# Reading a nanobody interface on a RelE/ParE toxin

A phenylalanine on a short strand, with helices nearby, marks this site on a type II toxin-antitoxin system RelE/ParE family toxin from the PVC group. Our binder is a nanobody. Every structure and outcome below is a model's prediction, plausible but never measured.

Target sequence: MTRLFLTRRATLDLIEIEDYSTETWGKQTAEAYIGKFETAFGLLRESPDLLRRVPEFSPHLYFYRVGQHWVIACRTDEATFVLTICHGSMDLPSRVAELEPLLMQEVEILASRLRKG

Starting nanobody: QVQLQESGGGLVQAGGSLRLSCAASGRTFFINEIGWFRQAPGKEREFVATVEWEDGSTVYADFVKGRFTLSRDNAKNMVYLQMNSLKPEDTAVYYCGALLYLSATYKPSYYLYWGQGTQVTVSS

Predicted complex (target, then binder):
Amino acid sequence: MTRLFLTRRATLDLIEIEDYSTETWGKQTAEAYIGKFETAFGLLRESPDLLRRVPEFSPHLYFYRVGQHWVIACRTDEATFVLTICHGSMDLPSRVAELEPLLMQEVEILASRLRKG
Amino acid sequence: QVQLQESGGGLVQAGGSLRLSCAASGRTFFINEIGWFRQAPGKEREFVATVEWEDGSTVYADFVKGRFTLSRDNAKNMVYLQMNSLKPEDTAVYYCGALLYLSATYKPSYYLYWGQGTQVTVSS
């Protein structure tokens, strides 16, 4: 079982998804939808190879589909980090190019904490 | 989504002990850490201690090392803060907070869910 952590951005993305889903489809539907992410993160801890590389989007990032969203992650020796969660209608190559430098800087800080702790 | 409830506060003489409890409920799967913070009147909320939910690793503020011990019971979704050798300076409202992601720092603004707080008063 591989350790899996969310970054702050990924957590805020989940909160926004739940808030939007609650307002749009009601609390019961939103809870079920967030449950899909809980299930997905459990699976990714057990089987990180379910994450798929898409080299045309990024040479470093991994992707996993949950409902209408893409979970975007990176893998390090220390852990799998869920970096952000993007709606499937987004232009992912452009979004990834914009965000990846900052996300990878955060990962280095977090991975360094795990090596020292 | 995540609900937290503190208990165990009260009045104690200097040198005494108290044990605070934090009960977590709701979507506890997403909890990465449960931390304790305290706030004296007119002061900002300050970090006391935190425990990682899965592996039990703990970090303590320097001013409480050796006096406070943090533990968890994941089967009951409980975190306990044992406070020994209490000083009047420890008087504050104590809050537990939930951190839902991995962070390099323990700023109060990073904890997304909080309990209502429990008063600890240490008389001289």
């Amino acid at each position: 079982m591989t350790r899996l952590f969310l970054t702050r951005r990924a957590t805020l993305d989940l909160i926004e998804i739940e808030d939007y889903s609650t307002e749009t489809w009601g609390k019961q539907t939103a809870e079920a939808y967030i449950g899909k992410f809980e299930t997905a993160f459990g699976l990714l801890r057990e089987s990180p190879d379910l994450l798929r590389r898409v080299p045309e989007f990024s040479p470093h990032l991994y992707f996993y589909r949950v409902g209408q969203h893409w979970v975007i992650a990176c893998r390090t020796d220390e852990a799998t980090f869920v970096l952000t969660i993007c709606h499937g209608s987004m232009d992912l190559p452009s979004r990834v190019a914009e965000l990846e430098p900052l996300l990878m800087q955060e990962v280095e800080i977090l991975a360094s904490r795990l090596r020292k702790g | 989504q995540v609900q937290l409830q503190e208990s165990g506060g009260g009045l104690v003489q200097a040198g005494g002990s108290l044990r605070l409890s934090c009960a977590a409920s709701g979507r506890t799967f997403f909890i990465n850490e449960i931390g304790w913070f305290r706030q004296a009147p007119g002061k900002e909320r300050e970090f006391v201690a935190t425990v990682e939910w899965e592996d039990g690793s703990t970090v303590y503020a320097d001013f409480v090392k050796g006096r406070f011990t943090l533990s968890r019971d994941n089967a009951k979704n409980m975190v306990y803060l044992q406070m020994n050798s209490l000083k009047p300076e420890d008087t504050a409202v104590y809050y537990c907070g939930a951190l839902l992601y991995l962070s390099a720092t323990y700023k109060p603004s990073y904890y997304l869910y909080w309990g209502q707080g429990t008063q600890v008063t240490v008389s001289s």

Numbering runs sequentially along each chain, without an antibody scheme. All mutations are in the nanobody, and each variant is compared with its parent, the best design so far.

## 1. T28I/E52D

T28 in CDR1 has no steady target contact, while E52 in CDR2 forms a salt bridge with target R3. Does T28I/E52D send predicted binding up, down or nowhere?

Up, and this variant becomes the parent. I28 also makes no lasting contact, D52 keeps the bridge, and binder E54 now leans against R3. The shorter acid may fit this arginine better, though neither mutation is tested alone.

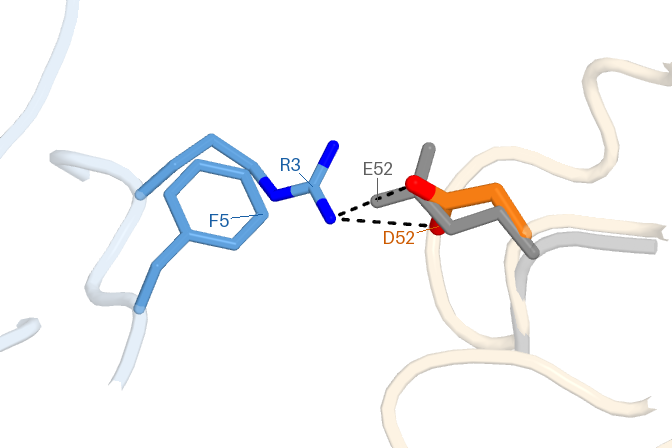
E52D near target R3 and F5, with the old side chain gray, the new one orange and target residues blue. The close-ups each come from a single predicted structure, whose polar contacts are dashed; the text counts only contacts that most of the models share.

## 2. Y113R

Binder Y113 in CDR3 only grazes target I15. After Y113R, is the nanobody expected to attach better?

Yes, and the mutation is carried forward. The arginine still just grazes I15. Elsewhere, binder Q1 gains a hydrogen bond to target E18, and binder L102 loses touch with target F81. The benefit may be indirect, since local contacts do not explain it.

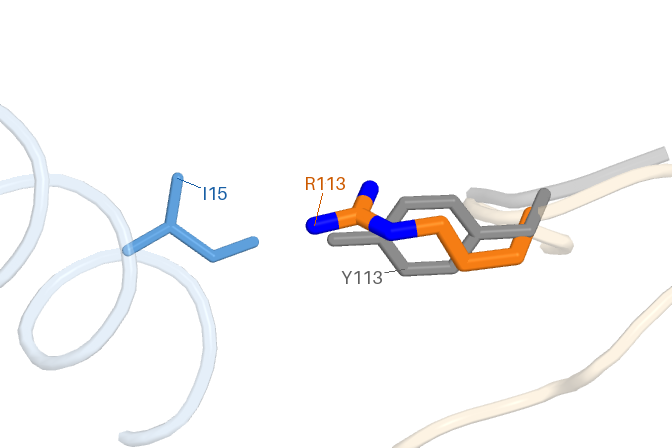
Y113R beside target I15.

## 3. R27I/Y101L

R27 in CDR1 bridges to target E38, hydrogen-bonds to the E31 backbone and rests on I34. Y101 in CDR3 lies along target L6, T7, R8 and T11, hydrogen-bonding to R8. How does R27I/Y101L affect modelled binding?

Very negatively: the model cannot place the variant with confidence. Neither replacement side chain can make those polar bonds, a likely cause, though the blame cannot be divided.

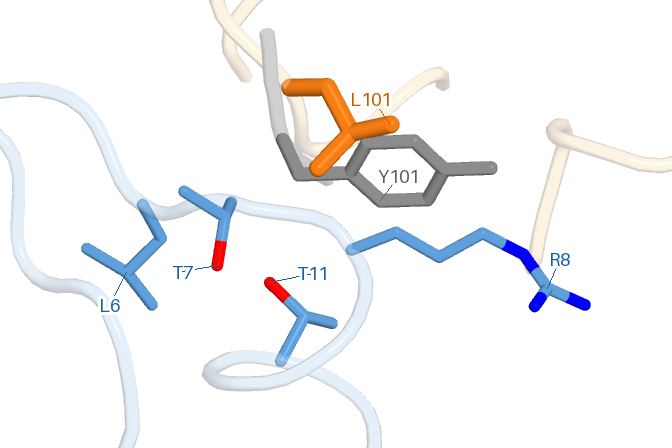
Y101L laid onto the parent's pose, with target L6, T7, R8 and T11.

## 4. F29S

F29 in CDR1 sits against target E38, F41 and G42. How is F29S predicted to fare against the parent?

About equally, so the parent stays. Serine gives up F41 and G42 but still touches E38 and now hydrogen-bonds to it. That bond plausibly offsets the lost ring.

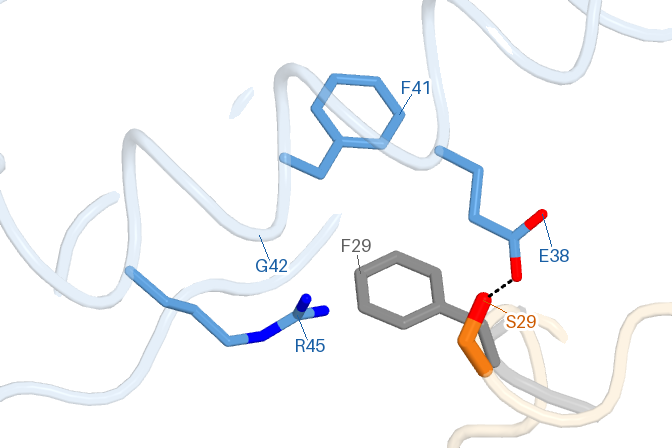
F29S with target E38, F41, G42 and R45.

## 5. F29E

The parent still has F29 against target E38, F41 and G42. With F29E, does computed binding rise, fall or hold?

It falls steeply, and no reliable pose emerges. Since serine is tolerated, losing the ring is unlikely to be the reason. More probably, the new negative charge repels E38.

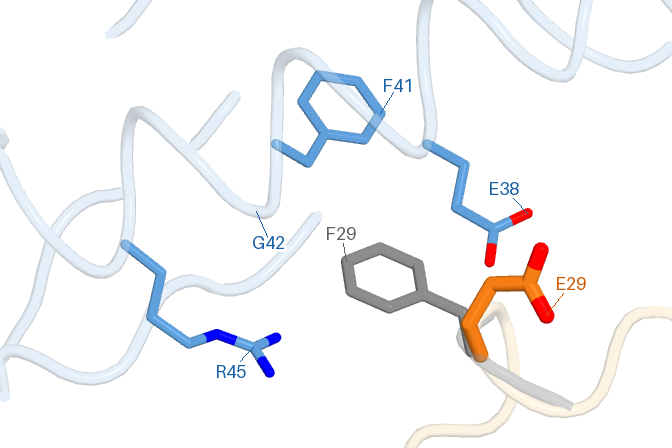
F29E laid onto the parent's pose, with target E38, F41, G42 and R45.

## 6. L100W/L102V

In CDR3, the L100 backbone hydrogen-bonds to target T11. L102 nestles among target F5, L110, R113 and L114 and pairs backbones with L6. Should we expect L100W/L102V to attach better?

No, it is predicted to attach far less well. W100 touches T11 and I15 but lacks the hydrogen bond. V102 keeps F5, L110 and the backbone pairing, and trades R113 and L114 for F81. Either a bulky tryptophan shifting the loop or a short valine underfilling its niche could be responsible.

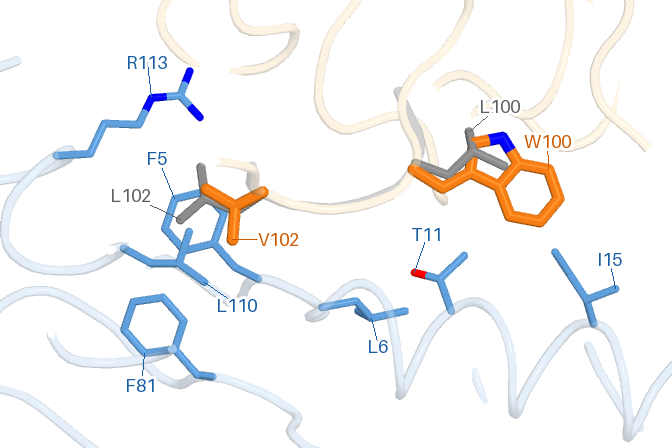
L100W and L102V with target F5, L6, T11, I15, F81, L110 and R113.

## 7. N32D

N32 in CDR1 rests against target F5. What does N32D do to predicted binding?

It weakens it. Aspartate is nearly the same shape, yet scarcely reaches F5. A charge is probably less comfortable than a neutral amide beside this ring.

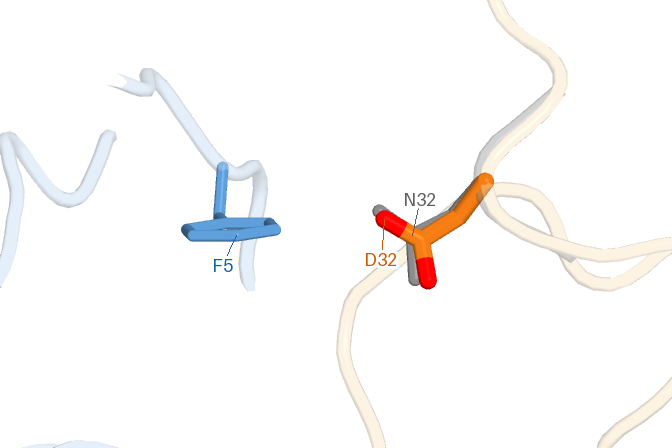
N32D beside target F5.

## 8. R27G/Y101N

R27 holds target E31, I34 and E38, while Y101 covers target L6, T7, R8 and T11. How does R27G/Y101N compare in the model?

It fares far worse, with no trustworthy placement. Glycine has no side chain, and asparagine, although polar, lacks tyrosine's reach and flat surface. Together with variant 3, this suggests that at least one of the original residues anchors the interface.

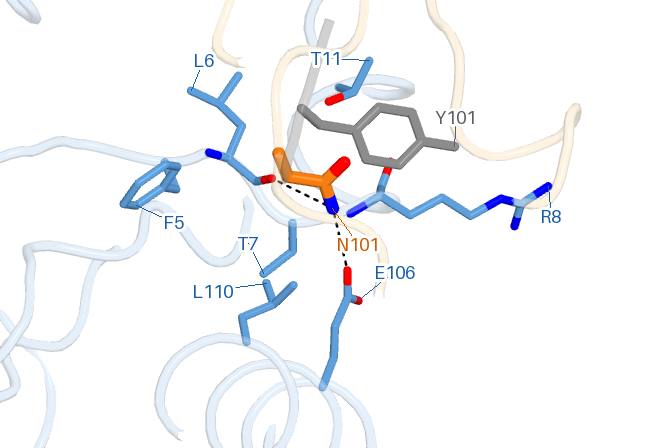
Y101N with target F5, L6, T7, R8, T11, E106 and L110.

## 9. D52G/L102K

D52 bridges to target R3, and L102 occupies its niche among target F5, L110, R113 and L114. Is predicted binding up, down or flat with D52G/L102K?

Down. G52 makes no steady contact, and K102 retains only F5, L110 and the backbone bond to L6. Binder A104 picks up target R113, but binder N32, E33 and E54 lose contacts with target F5, R113 and R3, respectively. The missing bridge and a charge in a greasy niche may both contribute.

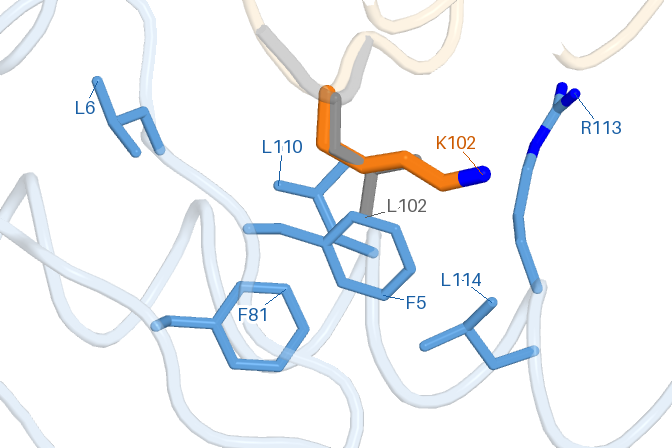
L102K with target F5, L6, F81, L110, R113 and L114.

## 10. N32V

N32 is the CDR1 residue leaning on target F5. Does the model have N32V attaching better?

No, less well. Valine still meets F5 and binder L102 regains target F81, but binder Y101 slips off target L6. Contact with the ring is apparently not enough. With both aspartate and valine falling short, the neutral amide may help the neighboring loops sit well.

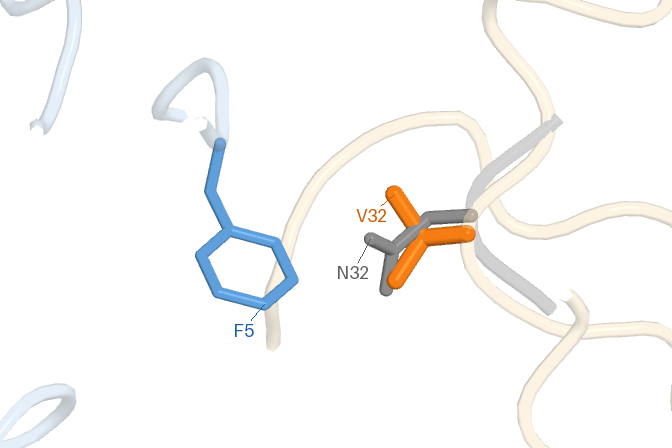
N32V beside target F5.

## 11. F29H/L100D

F29 touches target E38, F41 and G42, and the L100 backbone bonds to target T11. How is expected binding affected by F29H/L100D?

Negatively, by a wide margin. H29 keeps only E38, and D100 loses the hydrogen bond, merely brushing target L6 and T11. A new contact between binder Y110 and target R8 does not compensate. The lost T11 bond echoes variant 6 and is a reasonable suspect, but neither variant isolates position 100.

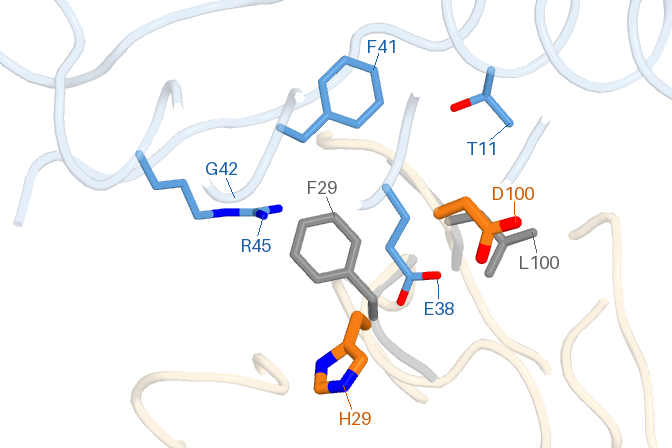
F29H and L100D with target T11, E38, F41, G42 and R45.

## 12. L112F

L112 in CDR3 lightly skims target T11, L12 and I15. How does L112F fare in the prediction?

Far worse. The ring presses on those same helix residues, and binder L102 gains target F81, so the contacts alone do not explain the drop. Perhaps the extra bulk strains the loop's fit against the helix.

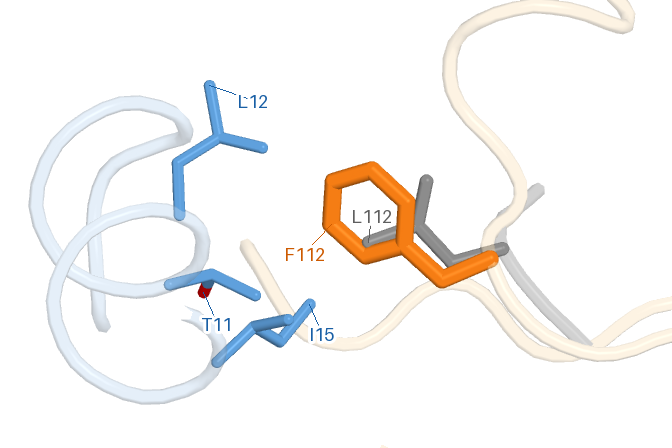
L112F with target T11, L12 and I15.

## 13. F29S/Y111F

F29 lies against target E38, F41 and G42, while Y111 in CDR3 has no lasting target contact. Does F29S/Y111F raise, lower or preserve computed binding?

It raises it, making this the new parent. S29 again hydrogen-bonds to E38, and F111 makes no steady contact. Because F29S alone is about neutral on the same parent, the gain points to Y111F, by itself or together with the serine. The contacts do not reveal why.

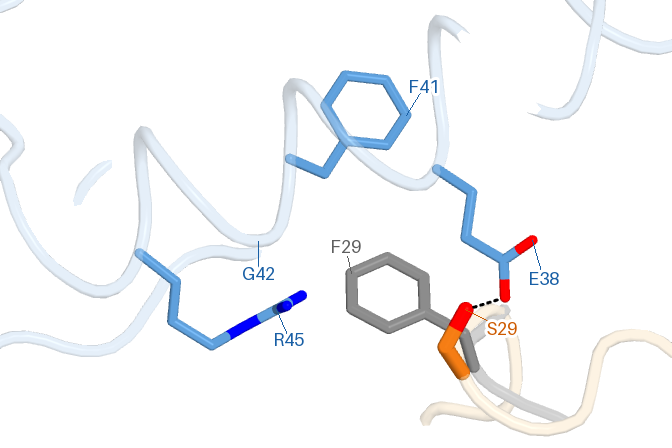
F29S with target E38, F41, G42 and R45.

## 14. R27K/L102T

R27 engages target E31, I34 and E38. L102 now touches target F5, L110 and L114, and still pairs with the L6 backbone. Is R27K/L102T predicted to attach better?

No, far less well, and its position on the target is uncertain. Lysine keeps the charge but lacks arginine's broad hydrogen-bonding head, while threonine is smaller and more polar than leucine. Either change could undo the fit.

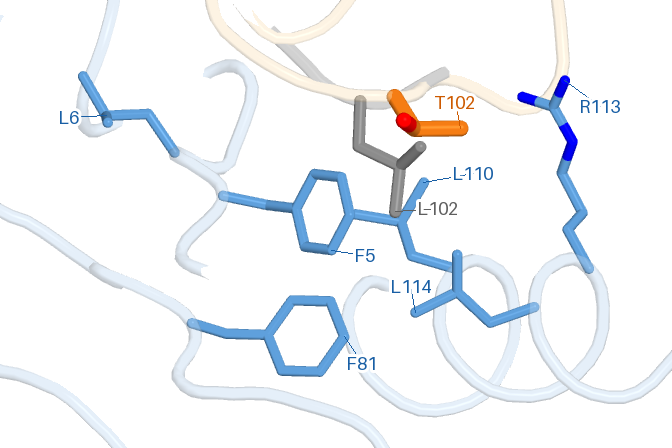
L102T with target F5, L6, F81, L110, R113 and L114.

## 15. D52W/S103E

D52 bridges to target R3, and the backbone of S103 in CDR3 hydrogen-bonds to target R113. What effect does D52W/S103E have on modelled binding?

Hardly any, so the parent stays. W52 leaves R3 for target F5, R113 and L114, and binder L102 regains target F81. E103 keeps the backbone bond but approaches the like-charged target E106. Binder N32 loses F5, and binder E33 and D55 lose their salt bridges. New packing seems to roughly balance the electrostatic losses.

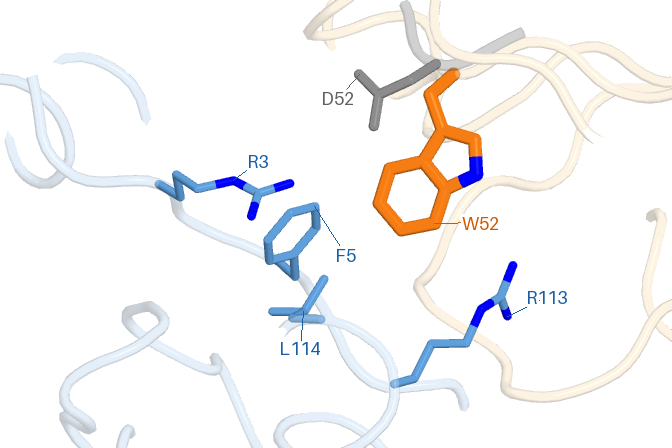
D52W with target R3, F5, R113 and L114.

## What this target wants

The best design is variant 13, which carries T28I/F29S/E52D/Y111F/Y113R. It has a confidently modelled interface and is predicted to bind far better than the start.

Final nanobody: QVQLQESGGGLVQAGGSLRLSCAASGRISFINEIGWFRQAPGKEREFVATVDWEDGSTVYADFVKGRFTLSRDNAKNMVYLQMNSLKPEDTAVYYCGALLYLSATYKPSYFLRWGQGTQVTVSS

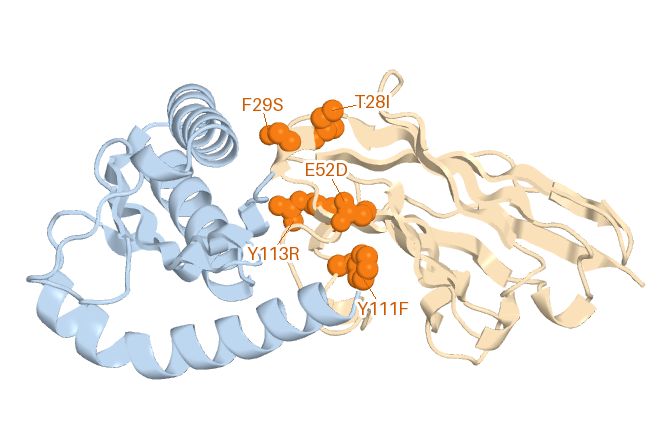
The final complex, with the target pale blue, the binder pale orange and side chains that differ from the start as orange spheres.

The predictions favor keeping the center of CDR3: L100 with its backbone bond to target T11, aromatic Y101 along target L6 to R8, and hydrophobic L102 among target F5, L110 and L114. In CDR1 they favor arginine at 27, facing target E38. These positions only change in paired mutations, so their individual weights are uncertain. Binder F30, never varied, covers target L14, I34, E38 and F41.

Around this core, the predictions favor a neutral amide at binder 32 and either serine or phenylalanine at 29. Binder acids D52, E54 and D55 meet target R3, and binder E33 meets target R113, although tryptophan packing at 52 may substitute for some of that pairing. At the margins, the best design has phenylalanine at binder 111 and arginine at binder 113, which seem to help indirectly.

The predictions argue against an acid at binder 29, an acid or valine at 32, and a bulky ring at 112. Extra contact alone does not make a better predicted binder here.